The target is a DUF4097 domain-containing protein from Cystobacterineae.

Target sequence: MHLVVKVPRGSELEVSAVGAPVKVTGVTGSMEVSTVNGDVSLLGSRGRLEVTTVGGSVELRPDDIDNTEVSTVSGNVKLKLPRDAGARVEFSSVGGRFNGGGGSMGSIERRYGDGEHPVEISTVNGSLDLQSDSAMN

Starting minibinder: AEVEVEINALVRIRFSGPGGGRFEFYAFRDERKDSLSLTLRENPDPELDPRYKRFILEMLRDEFEKYRGSEAVRRIFERFMRRFMRS

Predicted complex (target, then binder):
Amino acid sequence: MHLVVKVPRGSELEVSAVGAPVKVTGVTGSMEVSTVNGDVSLLGSRGRLEVTTVGGSVELRPDDIDNTEVSTVSGNVKLKLPRDAGARVEFSSVGGRFNGGGGSMGSIERRYGDGEHPVEISTVNGSLDLQSDSAMN
Amino acid sequence: AEVEVEINALVRIRFSGPGGGRFEFYAFRDERKDSLSLTLRENPDPELDPRYKRFILEMLRDEFEKYRGSEAVRRIFERFMRRFMRS
Repeated sequence: MHLVVKVPRGSELEVSAVGAPVKVTGVTGSMEVSTVNGDVSLLGSRGRLEVTTVGGSVELRPDDIDNTEVSTVSGNVKLKLPRDAGARVEFSSVGGRFNGGGGSMGSIERRYGDGEHPVEISTVNGSLDLQSDSAMN
Repeated sequence: AEVEVEINALVRIRFSGPGGGRFEFYAFRDERKDSLSLTLRENPDPELDPRYKRFILEMLRDEFEKYRGSEAVRRIFERFMRRFMRS
């Protein structure tokens, strides 16, 4: 069954789902999304994001970056940073790769803009694909 | 703004707008009874309805077994349980 729920743009949103892919478009308030066996797609966000999955992949395409935390067991994470984002991205994984690089038991950190917003992405076996127009070393 | 879901078991959507009202949309599909429940509530209780707790724990146990119990998996599982069982 396919379901569409319309909410005010400025909503603070919490979604919990089992066996259900979740797509959220245009919510500018904070969002917490938790899934089991469901992919998560958060598009056009502007607020704080917290995403936890067990077996689902996560796609984040914020219009503005804010504090972000993603935790997965086996899901891959795609993050597209908006132009001129200020973020400090930290990726931690047991068996996953950052942008196709070698596996690592440690964490990898990349700073974008002024690094104002921490973006923490933790996986067990999932990889991070991070895209940005304004990457900085 | 839109929340799009495909309901196979359980979905809980909670939101509050700039005016501060809190709402909960709850959808539960019970395949054993071939039934679908849809509920919309204003000012819902913060805790998960206990009727669904056992079903959720059974679903999570099956998924957890796939990934072996490492410390990283345990922390993700605990975070998921905290969020899923109360807001």

All structures and binding effects here are computed predictions, and experiments might show something different.

What does A1G do, given that the binder's A1 makes a backbone hydrogen bond with target V7 and rests against target R9, G26 and V27?

Computed binding stays about level, so the starting sequence remains the working design. Glycine keeps the backbone bond but gives up the other contacts, which suggests that the alanine methyl group adds little.

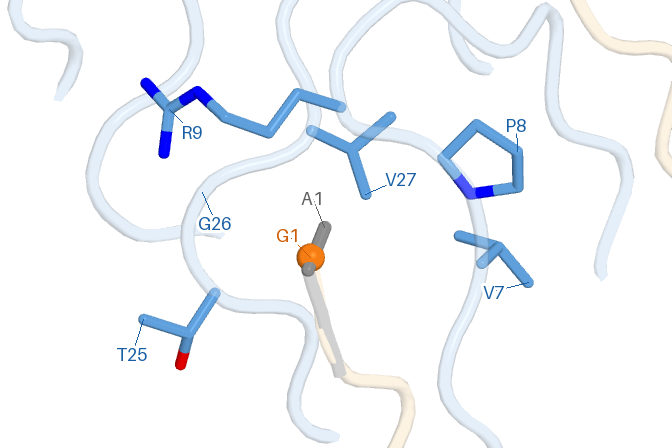
A1G is shown near target V7, R9, G26 and V27, with the old side chain gray, the new one orange and target residues blue. Only one of the repeated predictions is pictured each time, with dashes for its possible hydrogen bonds; only those that persist from model to model count as bonds in the text.

In the binder's third strand, F25 lies against target L3. How does F25L fare?

There is no clear predicted change, and the edit is dropped. Leucine only grazes target L3 and V5, while binder V11 and R14 gain packing against target A17 and E14, respectively. These shifts may offset one another.

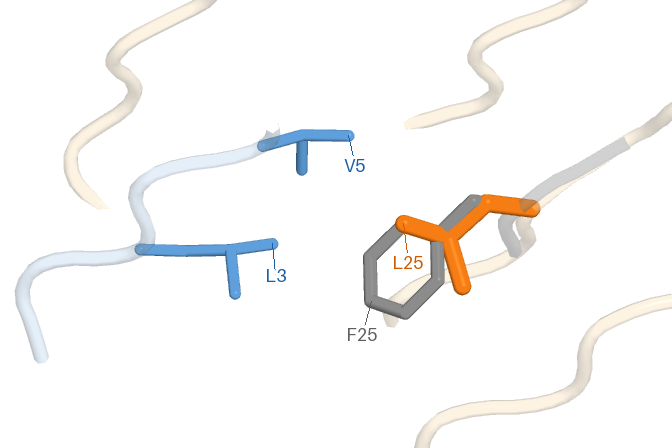
F25L is shown beside target L3 and V5.

Binder A9, in a loop, touches target V18, and I13, in the second strand, meets target V5 and V15. What follows from A9W+I13K?

Computed binding goes down, and neither edit is kept. The variant cannot be placed reliably on the target, so its contacts are unknown. A charged lysine between valines could be costly, as could a bulky tryptophan, but this round cannot separate them.

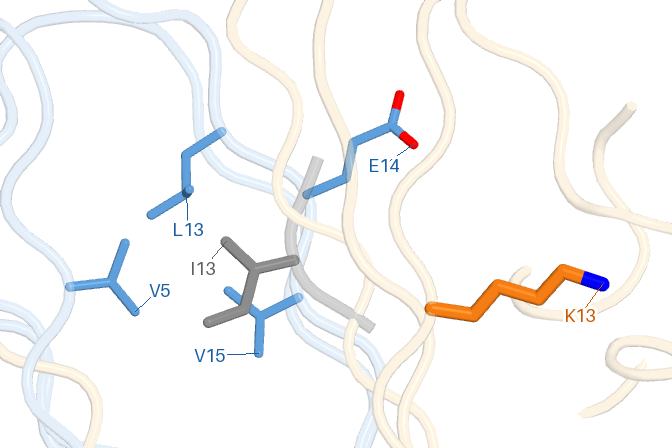
I13K is shown near target V5, L13 and V15, with the variant laid onto the working design's pose.

What about F15M+F80Y, where binder F15 touches target V7, P8 and L13, and binder F80, in the second helix, touches target S34, T35 and V36?

The pair brings a predicted loss and is set aside. Again there is no dependable pose. Methionine may fill the ring's place poorly, or tyrosine's hydroxyl may lack room.

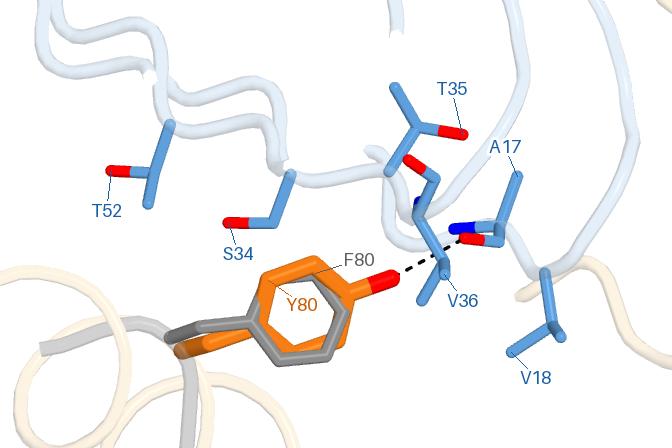
F80Y is shown with target S34, T35, V36 and their neighbors.

With binder F80 still against target S34, T35 and V36, what happens with F80L alone?

Computed binding goes up sharply, and F80L enters the working design. Leucine sits against target S34 and T52. Binder F55 now reaches target V18 and binder R83 forms a salt bridge with target E32, although binder L60 leaves target V36 and binder V73 leaves target V73. A smaller nonpolar side chain probably lets the helices settle more comfortably against the target.

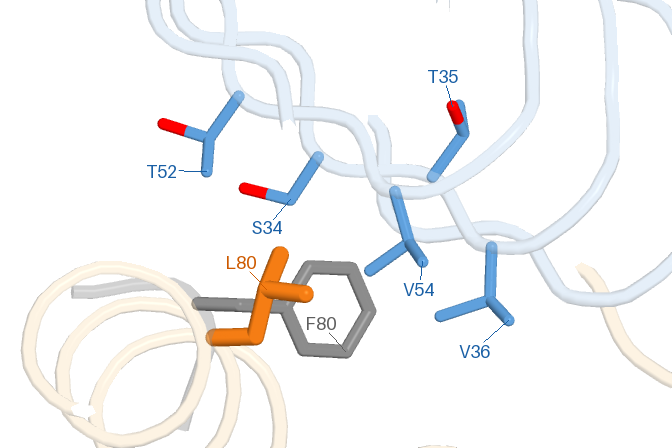
F80L is shown among target S34, T35, V36 and T52.

Binder L10 shares a backbone hydrogen bond with target V18, which F55 in the binder's first helix also touches. How does L10F+F55L compare?

It gives a predicted loss, so the working design stands. F10 keeps the bond and adds packing against target V18, L55 has no lasting contact, and binder R14 gains a salt bridge with target E14. The ring may fit poorly at position 10, but the contacts do not settle which edit is responsible.

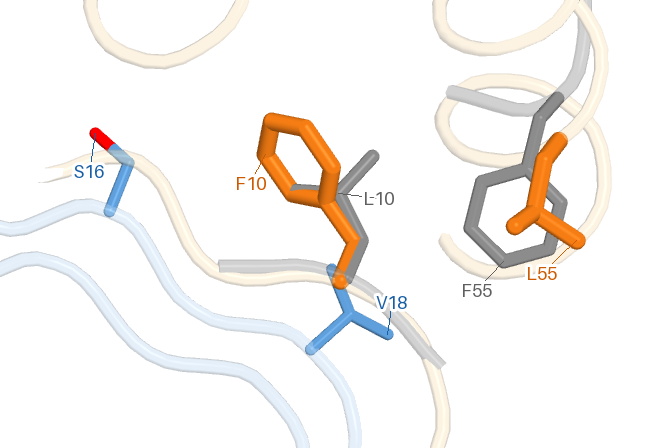
L10F+F55L is shown near target S16 and V18.

Binder A1 still bonds to the backbone of target V7 and touches target R9, G26 and V27. What does A1G do with F80L in place?

Computed binding is again essentially unchanged, and alanine stays. Only the backbone bond survives, supporting the idea that this side chain matters little.

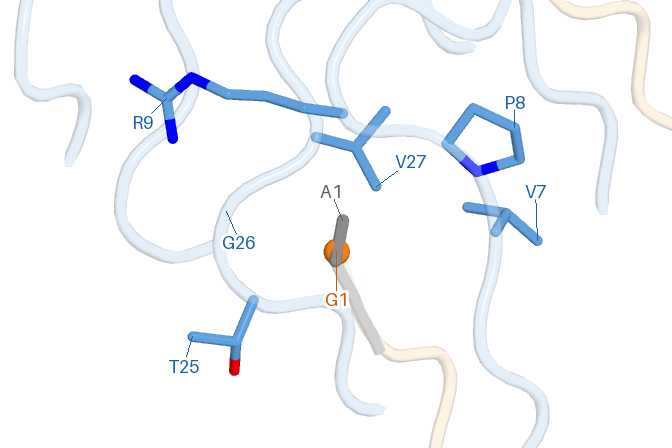
A1G is shown beside target V7, R9, G26 and V27.

Binder S16 pairs its backbone with target E12, while F84, in the binder's second helix, covers target S16, A17, V18, S34 and V36. What comes of S16R+F84M?

The result is a predicted gain, and both edits are carried forward. R16 keeps the backbone bond and adds a salt bridge with target E12, and M84 lies against target S16, S34 and T35. Binder R14 forms a salt bridge with target E14, while binder F15 and P18 reach target S11 and G10. Positive charge plausibly suits this acidic strand, and flexible methionine may suit the small residues beneath it, but neither edit is tested alone.

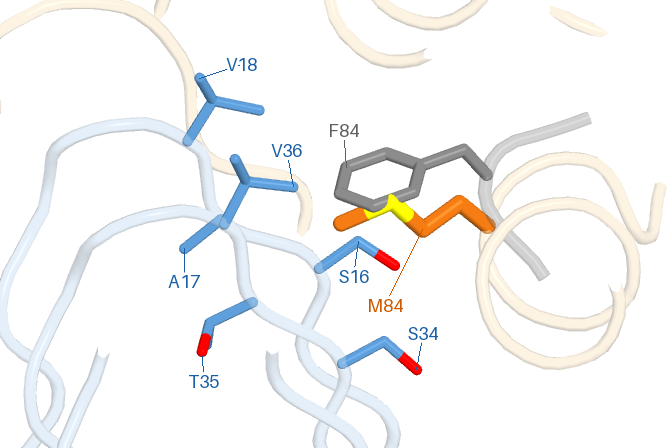
F84M is shown with target S16, A17, V18, S34, T35 and V36.

In the same helix, binder I76 touches target T72 and V73. What is the effect of I76F?

Computed binding goes down, so isoleucine remains. The ring keeps both neighbors and adds target T52, T53, V54 and S71. However, binder V73 loses target V124, binder R79 loses target T52, and binder R83 loses its salt bridge with target E69. The extra bulk seems to gain local contact at the expense of the rest of the helix.

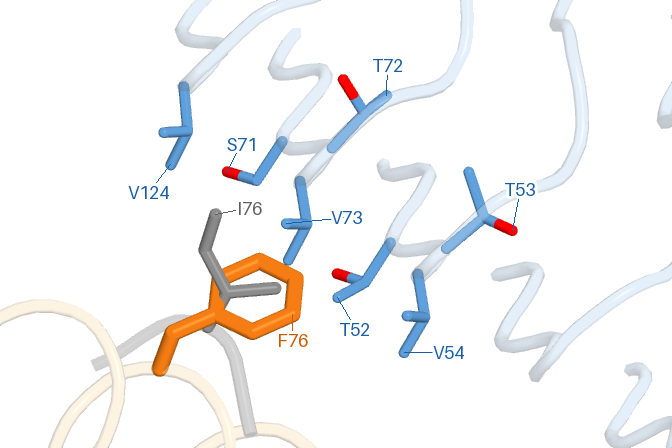
I76F is shown among target T52, T53, V54, S71, T72 and V73.

Binder E2 touches target V4, forms a salt bridge with target K6 and bonds to the backbone of target T25. Binder R12 pairs its backbone with target S16. How does E2Q+R12L turn out?

A predicted loss follows, and the pair is dropped. The backbone bonds and local packing persist, but neutral Q2 lacks the salt bridge, and the one between binder R14 and target E14 also disappears. Weaker charge pairing is a likely cause, with each edit's share unknown.

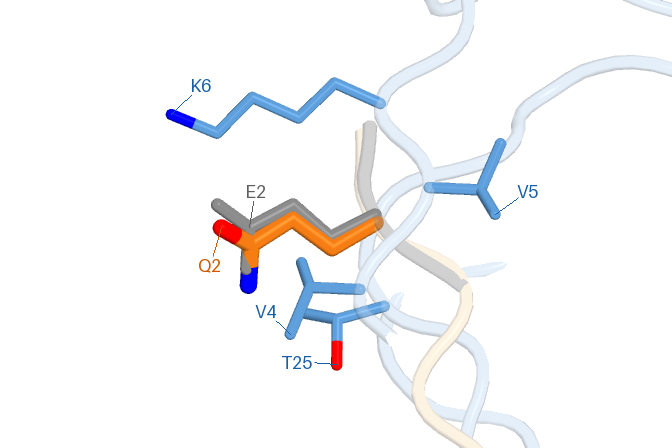
E2Q is shown near target V4, K6 and T25.

What happens with E6N+R12A, given that binder E6 touches target P21 and bonds to its backbone, while binder R12 pairs with target S16?

Computed binding falls, leaving the working design as it is. N6 touches target H2 and P21 without the backbone bond, whereas A12 keeps its own. Binder Y67 gains a hydrogen bond to target S74 and binder M84 reaches target V36, but binder R14 again loses its bridge to target E14. R12 may help support that bridge, though both rounds replacing it carry a second edit.

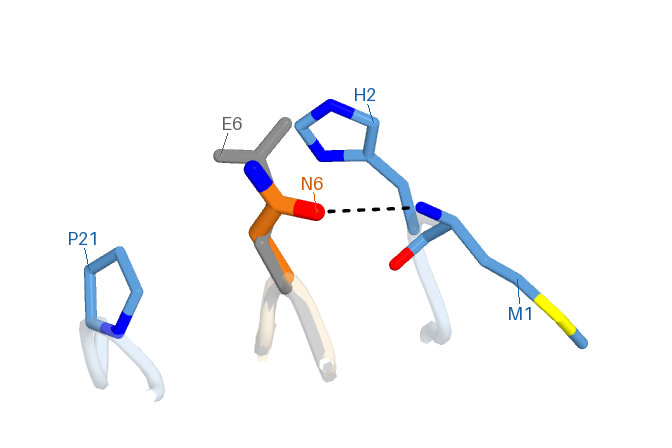
E6N is shown beside target M1, H2 and P21.

Binder F55 and M59 both lean on target V18 from the first helix. Where does F55V+M59N lead?

It leads to a predicted gain, and both edits join the working design. V55 makes no consistent contact, while N59 still touches target V18. Binder R12 and Y67 gain hydrogen bonds to target S16 and S74, and binder E63 reaches target V54. Less bulk around target V18 may let these neighbors approach, an effect that cannot be assigned to either edit alone.

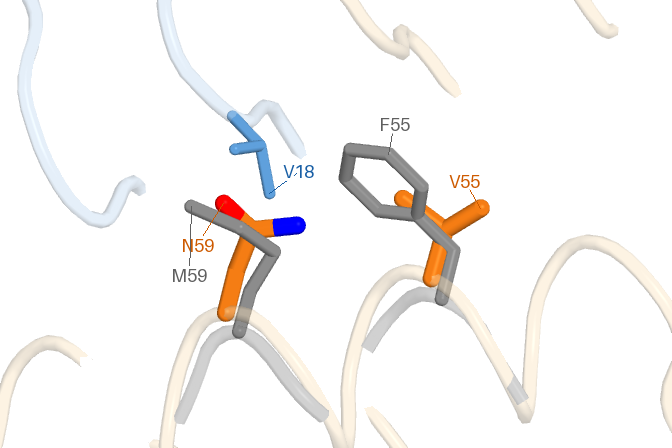
F55V+M59N is shown around target V18.

Also in the first helix, binder Y52 touches target S16 and forms a hydrogen bond with it. What does Y52F do?

Computed binding goes down, and tyrosine is retained. Phenylalanine only brushes target S16, although binder I7 and R12 gain packing against target M1 and S16. Because the edit removes just a hydroxyl group, the lost hydrogen bond is the likely reason.

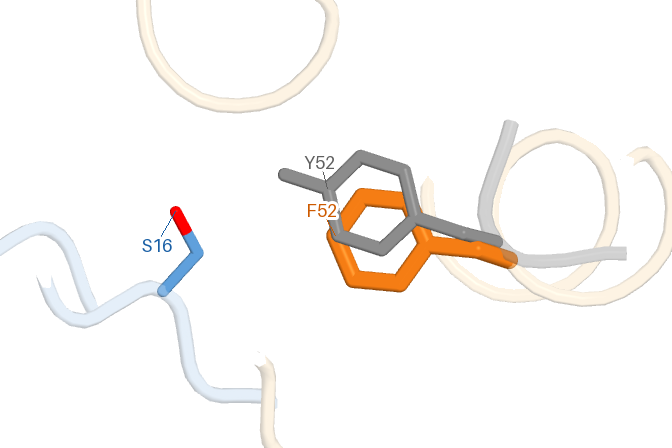
Y52F is shown next to target S16.

In the first strand, binder V3 pairs with target V5 and touches target L13 and V24, while binder E4 pairs with target K23 and touches target H2 and V4. How does V3T+E4M fare?

Predicted binding holds roughly steady, and the edits are not adopted. Neither new residue stays in contact with the target, and binder A1 loses target V7, G26 and V27. The contacts do not explain why this costs so little.

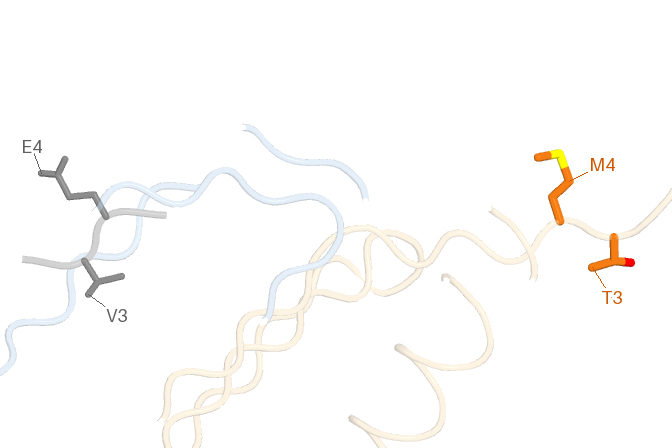
V3T+E4M is shown with the old binder laid onto the new pose and no target residue close enough to draw.

Binder E6 touches and pairs with target P21, and binder L10 pairs with target V18. What results from E6P+L10A?

This round ends in a predicted loss, and both edits are discarded. P6 touches target A20 and P21 but loses the backbone bond, while A10 keeps its own. Binder I56 gains target V18, yet binder E4 and V5 lose packing with target V4 and V22, and binder N8 loses its hydrogen bond to target G19. Proline has no backbone NH and may disrupt strand pairing, though trimming L10 could also contribute.

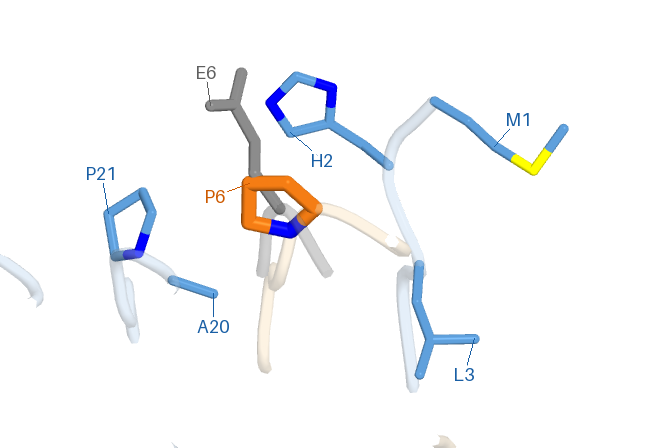
E6P is shown near target H2, A20 and P21.

With binder E4 touching target H2 and V4 and pairing with target K23, and binder L10 pairing with target V18, what does E4D+L10Y do?

Computed binding goes down steeply, and the pair is rejected. Both backbone bonds remain, D4 adds a hydrogen bond to target H2, and binder M84 reaches target A17. Binder Y52 and E63 lose packing against target S16 and V54. Tyrosine might displace the first helix, and aspartate generally favors strands less than glutamate does, but the contacts hardly account for so large a drop.

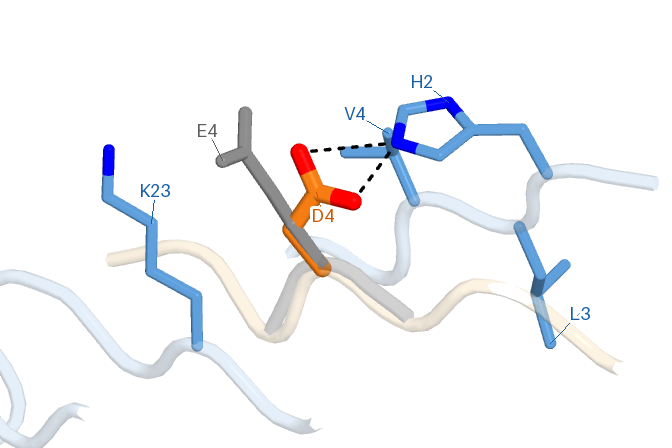
E4D is shown with target H2, L3, V4 and K23.

The best design overall carries S16R+F55V+M59N+F80L+F84M, with a large predicted gain over the start and a confidently modelled interface.

Final sequence: AEVEVEINALVRIRFRGPGGGRFEFYAFRDERKDSLSLTLRENPDPELDPRYKRVILENLRDEFEKYRGSEAVRRIFERLMRRMMRS

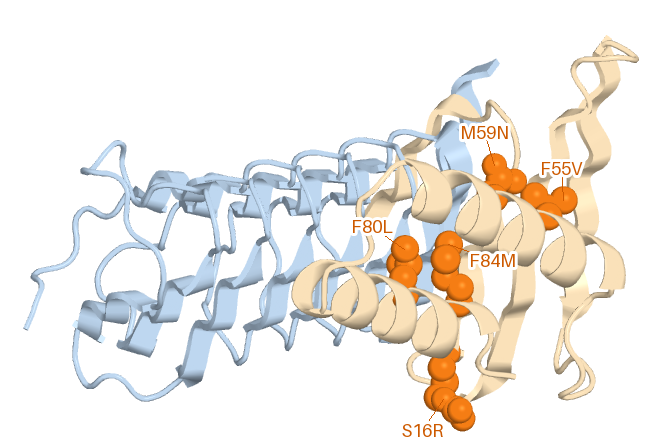
The final complex is shown with the target pale blue, the binder pale orange and side chains that differ from the start as orange spheres.

Against this target, the predictions favor a binder whose first two strands pair backbone to backbone with the target's strands, with nonpolar side chains at binder positions 5, 7, 13 and 15. They favor arginines at binder positions 12, 14 and 16, opposite target S16, E14 and E12, although the R16 salt bridge is absent from the final model. On the binder's helices, they favor the hydroxyl of Y52, the smaller V55 and N59 as a pair, and moderately sized nonpolar side chains at 76, 80 and perhaps 84, with the clearest gain from leucine at 80. Binder R79, R83 and R86 complement nearby target glutamates.

The predictions argue against aromatic rings at binder positions 76 and 80. Less certainly, since the evidence comes from paired edits, they also argue against replacing binder L10 or R12, or introducing proline at 6 or lysine at 13.